# Minibinder variants against HypA

The target was the hydrogenase maturation factor HypA from Alphaproteobacteria.

Target sequence: MHEITITCALMRVVNEEVLRRGGGKVSEITMTIGGLQGIEPRVLESSFNLLAEDTNMAGALLKINRRPVRVFCRDCEDERVADHRFRCGSCQGSDVSVLPSQGMTVDEIVVCA

Starting binder: HPFRIRIPAFGVAELDGNTFALYRLEEDGLLRALILDRDFNIISRAVTDRDSLEIRDDEGRLYRVFFDENGNAVAIDLDQ

Backbone model:
């Protein structure tokens, strides 16, 4: 998935919510991407800055968080946060099952009236 | 003053014919989908209270759209 396509989708869902609330200039967007999504945050931010020009989002700050990957660790017999190598964050074991993840969320939009 | 808005989940999947499926999960638990053309104009819309929905484009192609286990937006052509 191209970060440009994701950027266009982001801007659409944000603008729809802003319009529902009477419009305005967007100054900040905080979003979270899924821990297992192949999305490069720096590229997404650059695409946003470029595509937001000449819109009500021009100059807005895009803050991107990555959701932790959750696993079931068989050695711990419990849910754990995995590290970037998909090992249990508590015991460093590799006997884990990746749990379903939420997709992208918009956590906060800041609009200047 | 600023106001705060949350969108619980959204995603986008590329489809055939330079069209896109845009999905969003609303705070009321409904999954809404749009099919958009290459210029992001709305071609069709659908909504469901289930975790996937079926939506038809302007050429009659039927897609099932959902979020996969990794949180990615997925569209499957059902006319196979």
């Amino acid at each position: 998935m191209h970060e440009i396509t994701i950027t266009c989708a982001l801007m659409r869902v944000v603008n729809e919510e802003v319009l529902r609330r009477g419009g305005g200039k967007v100054s900040e967007i905080t979003m979270t991407i899924g821990g297992l999504q192949g999305i490069e945050p720096r590229v997404l931010e650059s695409s946003f800055n470029l595509l937001a020009e000449d819109t009500n989002m021009a100059g807005a700050l895009l803050k991107i968080n990555r959701r932790p990957v959750r696993v079931f660790c068989r050695d711990c017999e419990d849910e754990r946060v995995a590290d970037h190598r998909f090992r249990c964050g508590s015991c460093q074991g590799s006997d884990v099952s990746v749990l379903p993840s939420q997709g992208m969320t918009v956590d906060e939009i800041v609009v200047c009236a | 003053h600023p106001f705060r808005i949350r969108i619980p989940a959204f995603g986008v999947a590329e489809l055939d014919g330079n069209t896109f499926a845009l999905y969003r999960l609303e705070e009321d638990g409904l999954l809404r989908a749009l099919i958009l053309d290459r210029d992001f104009n709305i071609i069709s819309r659908a909504v469901t209270d289930r975790d996937s929905l079926e939506i038809r484009d302007d050429e009659g192609r039927l897609y099932r759209v959902f979020f996969d286990e990794n949180g990615n937006a997925v569209a499957i052509d059902l006319d196979q």

All structures and outcomes here were computed, and none was tested experimentally.

## The binder's second strand

The first variant combined Ala13→Val, Glu14→Pro and Asn72→Lys in the binder. Glu14 had rested against the target's Met1, while Ala13 and Asn72 grazed its Met1 and Gln37, respectively. The mutations left a much weaker predicted binder, with no reliable pose. Proline lacks a backbone NH and may have disrupted the strand, though its effect was not isolated.

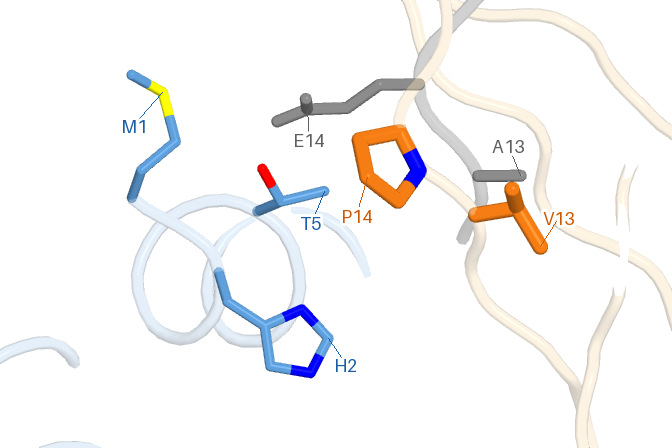
Glu14→Pro and Ala13→Val near the target's Met1, His2 and Thr5, with old side chains gray, new ones orange and target residues blue. Throughout, dashed lines are the polar contacts of just the one model drawn; a bond that most other predictions lack is treated as absent in the text.

Val12→Phe came with Glu14→Met. Both old residues had touched the target's Met1, and Val12 also met its Thr5, Ile6 and Ala9. Predicted binding was far looser than for the working design, still the starting sequence, and the binder could not be placed confidently. A phenyl ring may have been too large for valine's spot against the helix.

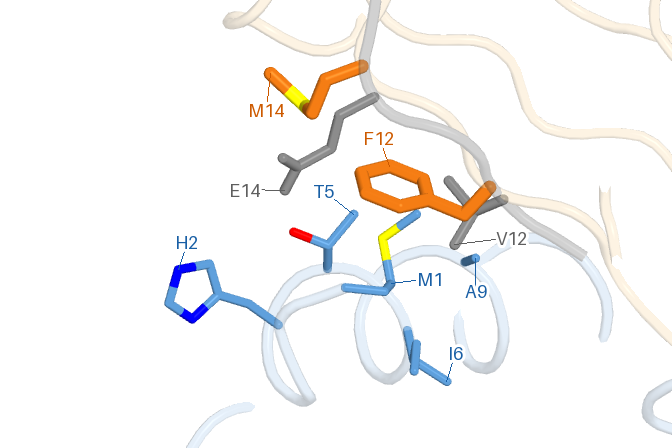
Val12→Phe and Glu14→Met, overlaid on the earlier pose beside the target's Met1, Thr5, Ile6 and Ala9.

Next came Phe10→Tyr, Arg24→Met and Glu26→Ala. Phe10 had sat among the target's Ala9, Leu10, Val13, Met31 and residues 104–106. On the third strand, Arg24 formed salt bridges with the target's Glu16 and Glu17, and nearby Glu26 paired with its Arg20. The modelled complex appeared far less stable, and its geometry was uncertain. A hydroxyl in a greasy pocket and the removal of charge pairs were both plausible costs.

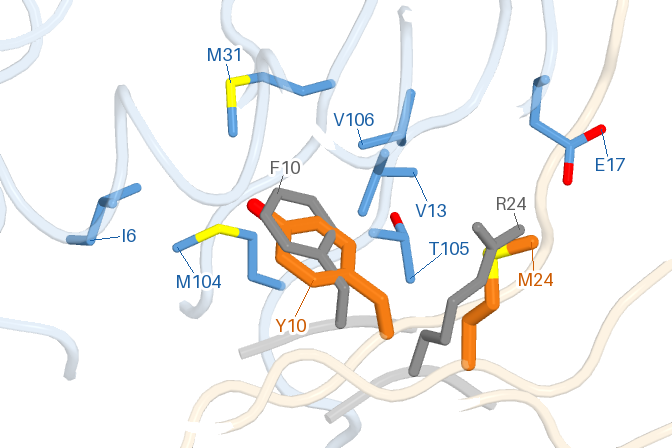
Phe10→Tyr and Arg24→Met with target residues including Val13, Glu17, Met31 and Val106.

## The first strand and its surroundings

Ile5→Leu was combined with the loop mutations Glu69→Ile and Asn70→Ser. Ile5 had packed against the target's Glu17, Arg21 and Ile109, pairing backbones with the last. Glu69 made a backbone hydrogen bond to the target's Ser101, and Asn70 touched its Leu36. This variant was predicted to bind much worse and had no dependable pose. Leucine favors strands less than isoleucine does, but the loop changes could equally have mattered.

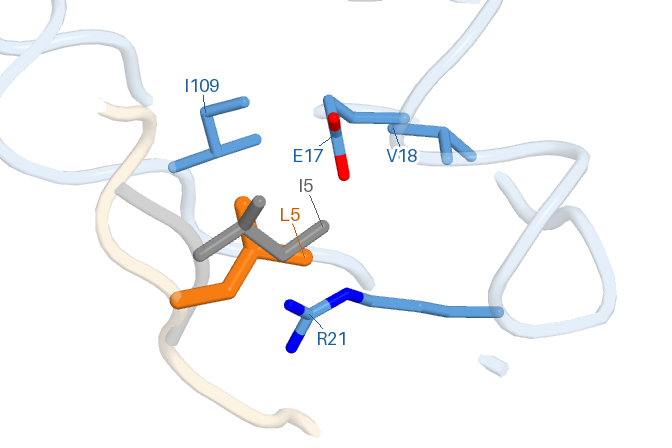
Ile5→Leu beside the target's Glu17, Val18, Arg21 and Ile109.

Ile7→Arg and Arg24→Lys changed two residues that had lain against the target's Val13 and Glu17. Ile7 also packed and paired backbones with its Val106. The pair left a far weaker binder in the prediction, without a credible placement. Lysine preserved the charge at 24, whereas arginine brought one into a largely nonpolar site, perhaps the greater disturbance.

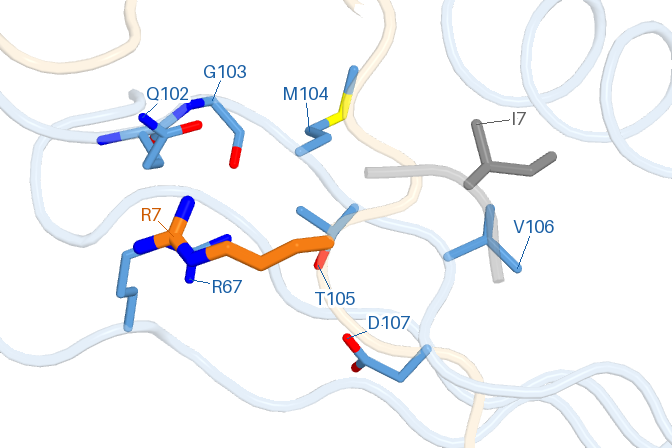
Ile7→Arg, overlaid on the earlier pose, with target residues 102–107 and Arg67.

Another variant carried Arg4→Gln, Arg6→Leu and Leu34→Ile. Arg4 had formed a salt bridge with the target's Glu108, Arg6 lay against its Asp107, and Leu34 brushed its Arg12 and Glu16. Computed binding came out much looser than for the working design, and no clear pose emerged. Removing positive charge opposite an acidic stretch of target strand was a likely contributor.

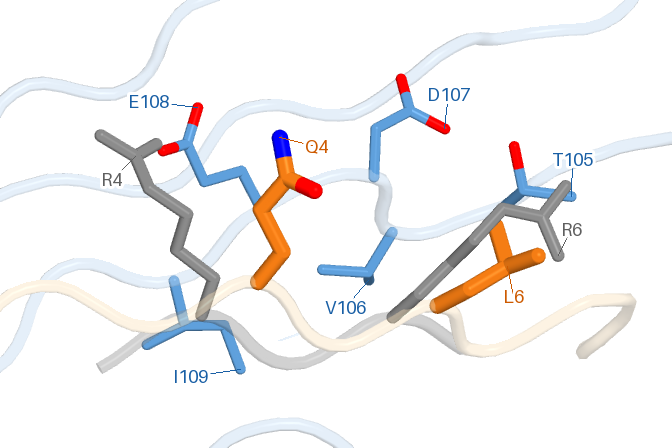
Arg4→Gln and Arg6→Leu opposite target residues 105–109, including Asp107 and Glu108.

Phe3→Trp, Phe10→Tyr and Glu69→Tyr altered the binder's contact with the target's Arg21 and Val111, the residue in the nonpolar pocket, and the loop bonded to the target's Ser101. The predicted complex appeared much less stable, with the binder's position unresolved. Both variants containing Tyr10 had now fared badly, which suggested, without proving, that the pocket disfavored a hydroxyl.

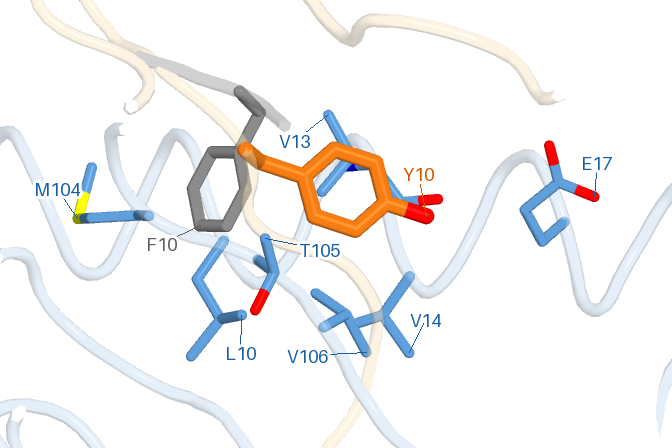
Phe10→Tyr, overlaid on the earlier pose, near the target's Leu10, Val13, Met104 and Val106.

## The face against the target's helix

Pro8→Asp accompanied Arg24→Glu. Pro8 had only skimmed the target's Gln102, Met104 and Thr105, while Arg24 bridged its Glu16 and Glu17. The binder was predicted to bind worse than the working design. Asp8 made a backbone hydrogen bond to the target's Gln102, but Glu24 held no lasting contact, and Phe10 lost the target's Met31. Repulsion from the helix's glutamates probably contributed.

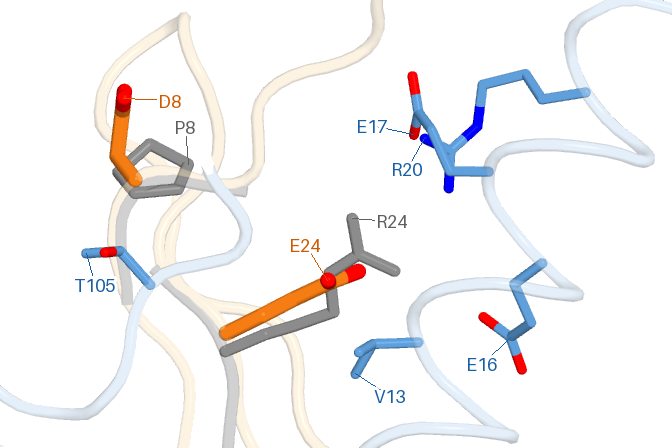
Arg24→Glu and Pro8→Asp with the target's Val13, Glu16, Glu17, Arg20 and Thr105.

Ala13→Met and Arg24→Asn replaced a marginal contact with the target's Met1 and those same salt bridges. They left a much weaker predicted binder whose pose was in doubt. Short, neutral asparagine could not reproduce arginine's ion pairs, although every replacement of Arg24 had come with other mutations.

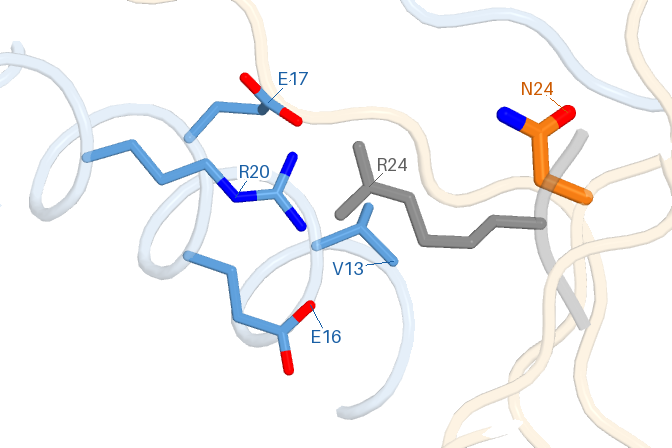
Arg24→Asn, overlaid on the earlier pose, near the target's Val13, Glu16, Glu17 and Arg20.

Ile7→Tyr, Leu34→Glu and Glu69→Asp followed. Ile7 had packed on the target's Val13, Glu17 and Val106, Leu34 lay at the fringe of its Arg12 and Glu16, and Glu69 bonded to its Ser101. Predicted binding was tighter, and this became the working design. Glu34 formed a salt bridge with the target's Arg12, despite sitting near its Glu16. Asp69 kept the backbone bond and added packing on the target's Pro100. These gains may have outweighed Tyr7's faint contacts and the loss of Arg24's bridge to the target's Glu17.

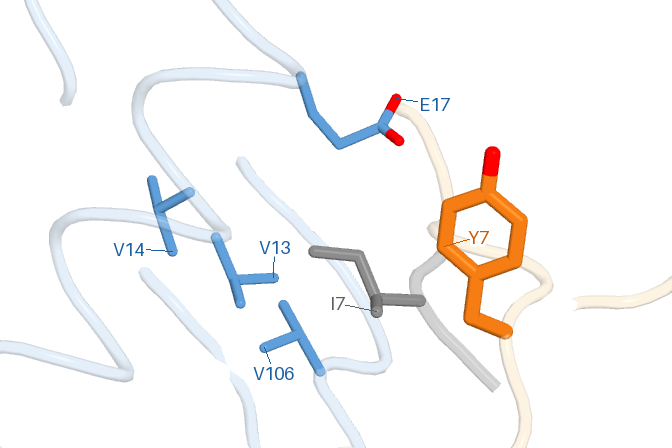
Ile7→Tyr beside the target's Val13, Val14, Glu17 and Val106.

The next variant had Tyr7→Leu, Asp16→Asn and Glu34→Leu. Tyr7 had scarcely reached the target's Glu17 and Thr105, Asp16 had no steady partner, and Glu34 paired with the target's Arg12. The computed complex appeared far less stable than with the working design. Leu7 packed on the target's Val13, Glu17 and Val106, but Leu34 only grazed its Arg12, and Asn16 stayed clear. The lost salt bridge may have mattered in this background, though the contacts hardly explained so large a drop.

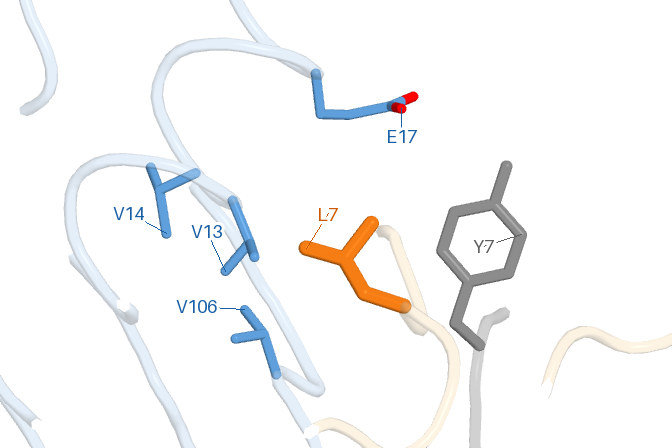
Tyr7→Leu with the target's Val13, Val14, Glu17 and Val106.

## The periphery and the hydrophobic center

Asp16→Asn and Asn18→Leu changed a loop residue and a third-strand residue, neither in steady contact with the target. The binder was predicted to bind far better, and both mutations entered the working design. Neither new side chain engaged the target. Instead, Arg4 and Arg6 gained hydrogen bonds to the target's Arg21 and Asp107, and Tyr7 reached its Ile109, while Val12 lost some helix packing. The effect was presumably indirect, through the binder's shape or seating.

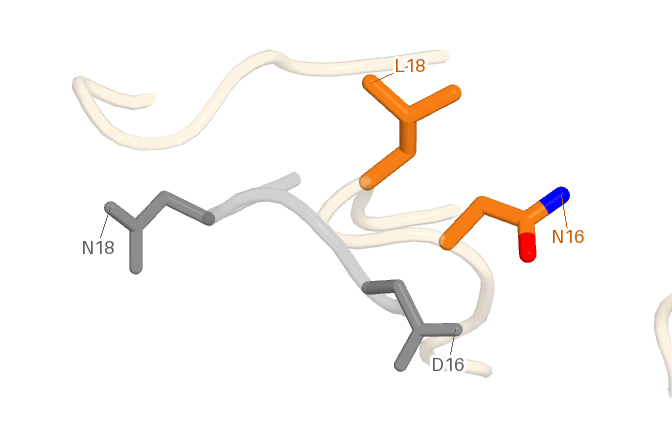
Asp16→Asn and Asn18→Leu, with no target residue close enough to be drawn.

Phe10→Val was combined with Ile42→Val and Gly71→Leu. Phe10 had contacted the target's Ala9, Leu10, Val13 and Val106, Ile42 leaned on its Arg12, and Gly71 skimmed its Gln37, Ser101 and Gly103. These mutations left a much weaker predicted binder. Val10 kept the backbone bond to the target's Met104 but no longer reached its Ala9 or Leu10, and Val42 and Leu71 made only glancing contacts. An underfilled pocket was a likely part of the loss.

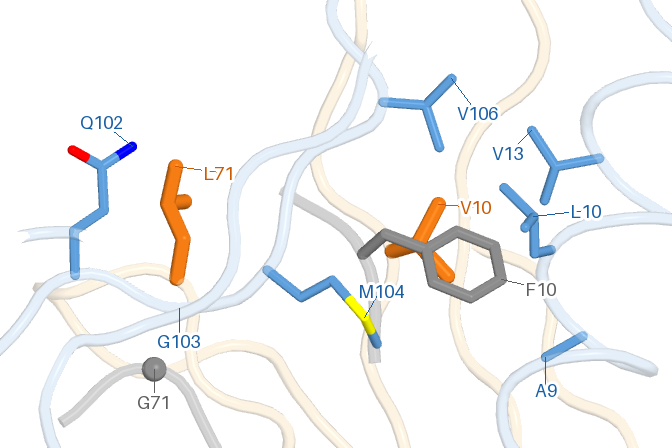
Phe10→Val and Gly71→Leu with target residues including Ala9, Leu10, Gly103 and Met104.

Tyr7→Leu and Glu34→Leu returned, now with Asp69→Glu. In the working design, Tyr7 had packed on the target's Val13, Val14, Val106 and Ile109. Glu34 sat near its Glu16 with no salt bridge to its Arg12, and Asp69 brushed its Pro100 and Ser101. Modelled binding was tighter, and all three mutations were kept.

Leu7 retained the target's Val106 and Ile109, Leu34 packed on its Arg12 and Val13, and Glu69 remained peripheral. Phe10 also regained the target's Met31. With no salt bridge left to lose, exchanging repulsion for packing at 34 probably helped. The same leucines had been in a much poorer variant earlier, so their value seemed to depend on the rest of the sequence.

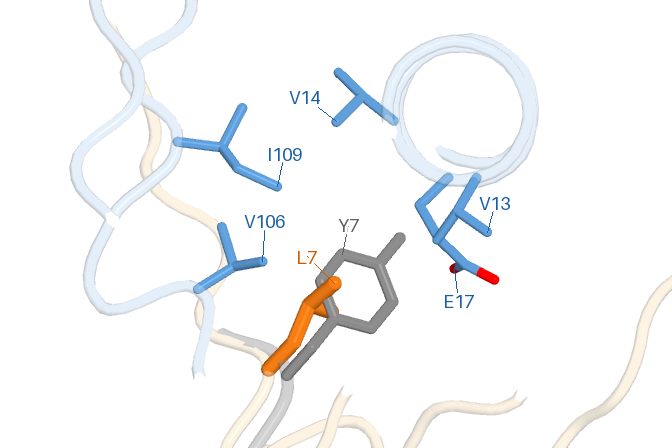
Tyr7→Leu among the target's Val13, Val14, Glu17, Val106 and Ile109.

Leu34→Phe came with Phe40→Arg. Leu34 had covered the target's Arg12 and Val13, and Phe40 lay on its Thr5 and Cys8, with a backbone hydrogen bond to its Arg12. The predicted complex appeared about as stable as before, and the working design was unchanged. Phe34 shifted to the target's Val13 and Glu16, while Arg40 kept the Cys8 contact and the hydrogen bond. A bond made by the backbone plausibly tolerated a different side chain.

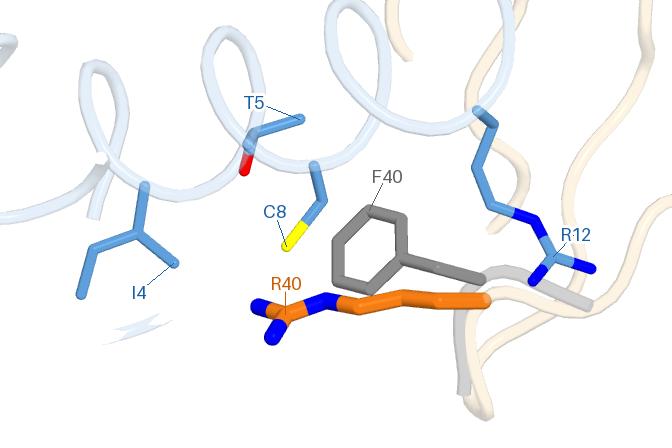
Phe40→Arg beside the target's Ile4, Thr5, Cys8 and Arg12.

Leu7→Ile was tried with Asp39→Asn and Glu59→Asp. Leu7 had packed on the target's Val106 and Ile109, Asp39 just reached its Arg12, and Glu59 had no steady contact. The binder was predicted to bind much like the working design, which was retained. Ile7 lost the target's Ile109 but kept the packing and backbone bond with its Val106, apparently enough here. Both loop positions stayed marginal.

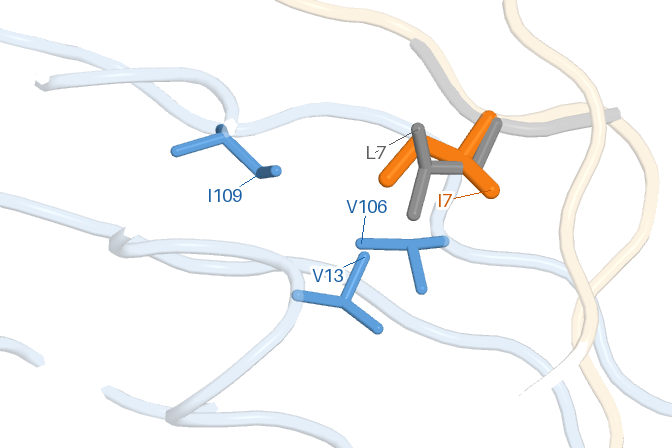
Leu7→Ile near the target's Val13, Val106 and Ile109.

## The interface as a whole

The best design differed from the start by Ile7→Leu, Asp16→Asn and Asn18→Leu. It had a confidently modelled interface and was predicted to bind far better.

Final binder: HPFRIRLPAFGVAELNGLTFALYRLEEDGLLRALILDRDFNIISRAVTDRDSLEIRDDEGRLYRVFFDENGNAVAIDLDQ

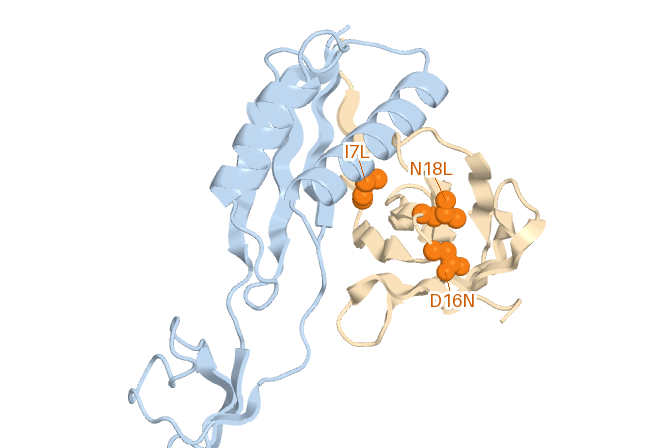
The final complex, with the target pale blue, the binder pale orange and side chains that differ from the start as orange spheres.

The predictions favored backbone pairing from binder positions 3, 5, 7 and 10 to the target's Val111, Ile109, Val106 and Met104, backed by hydrophobic side chains. Phenylalanine suited position 10, while position 7 accepted leucine, isoleucine or tyrosine. Arg4 and Arg6 complemented the target's Glu108.

Along the target's helix, the favored design offered nonpolar packing from Val12, Leu25, Leu34, Leu36 and Phe40. Tyr23 hydrogen-bonded to the target's Glu17, Glu27 paired with its Arg20 and Arg21, and Arg45 with its Glu16. Asn16 and Leu18 were favored together despite lying outside the interface.

Mostly on the evidence of combined mutations, the predictions argued against tyrosine or valine at 10, arginine at 7, a bulky ring at 12, proline at 14 and removing the first strand's arginines. Replacing Arg24 was also disfavored in the starting design, although it was no longer among the final design's main contacts.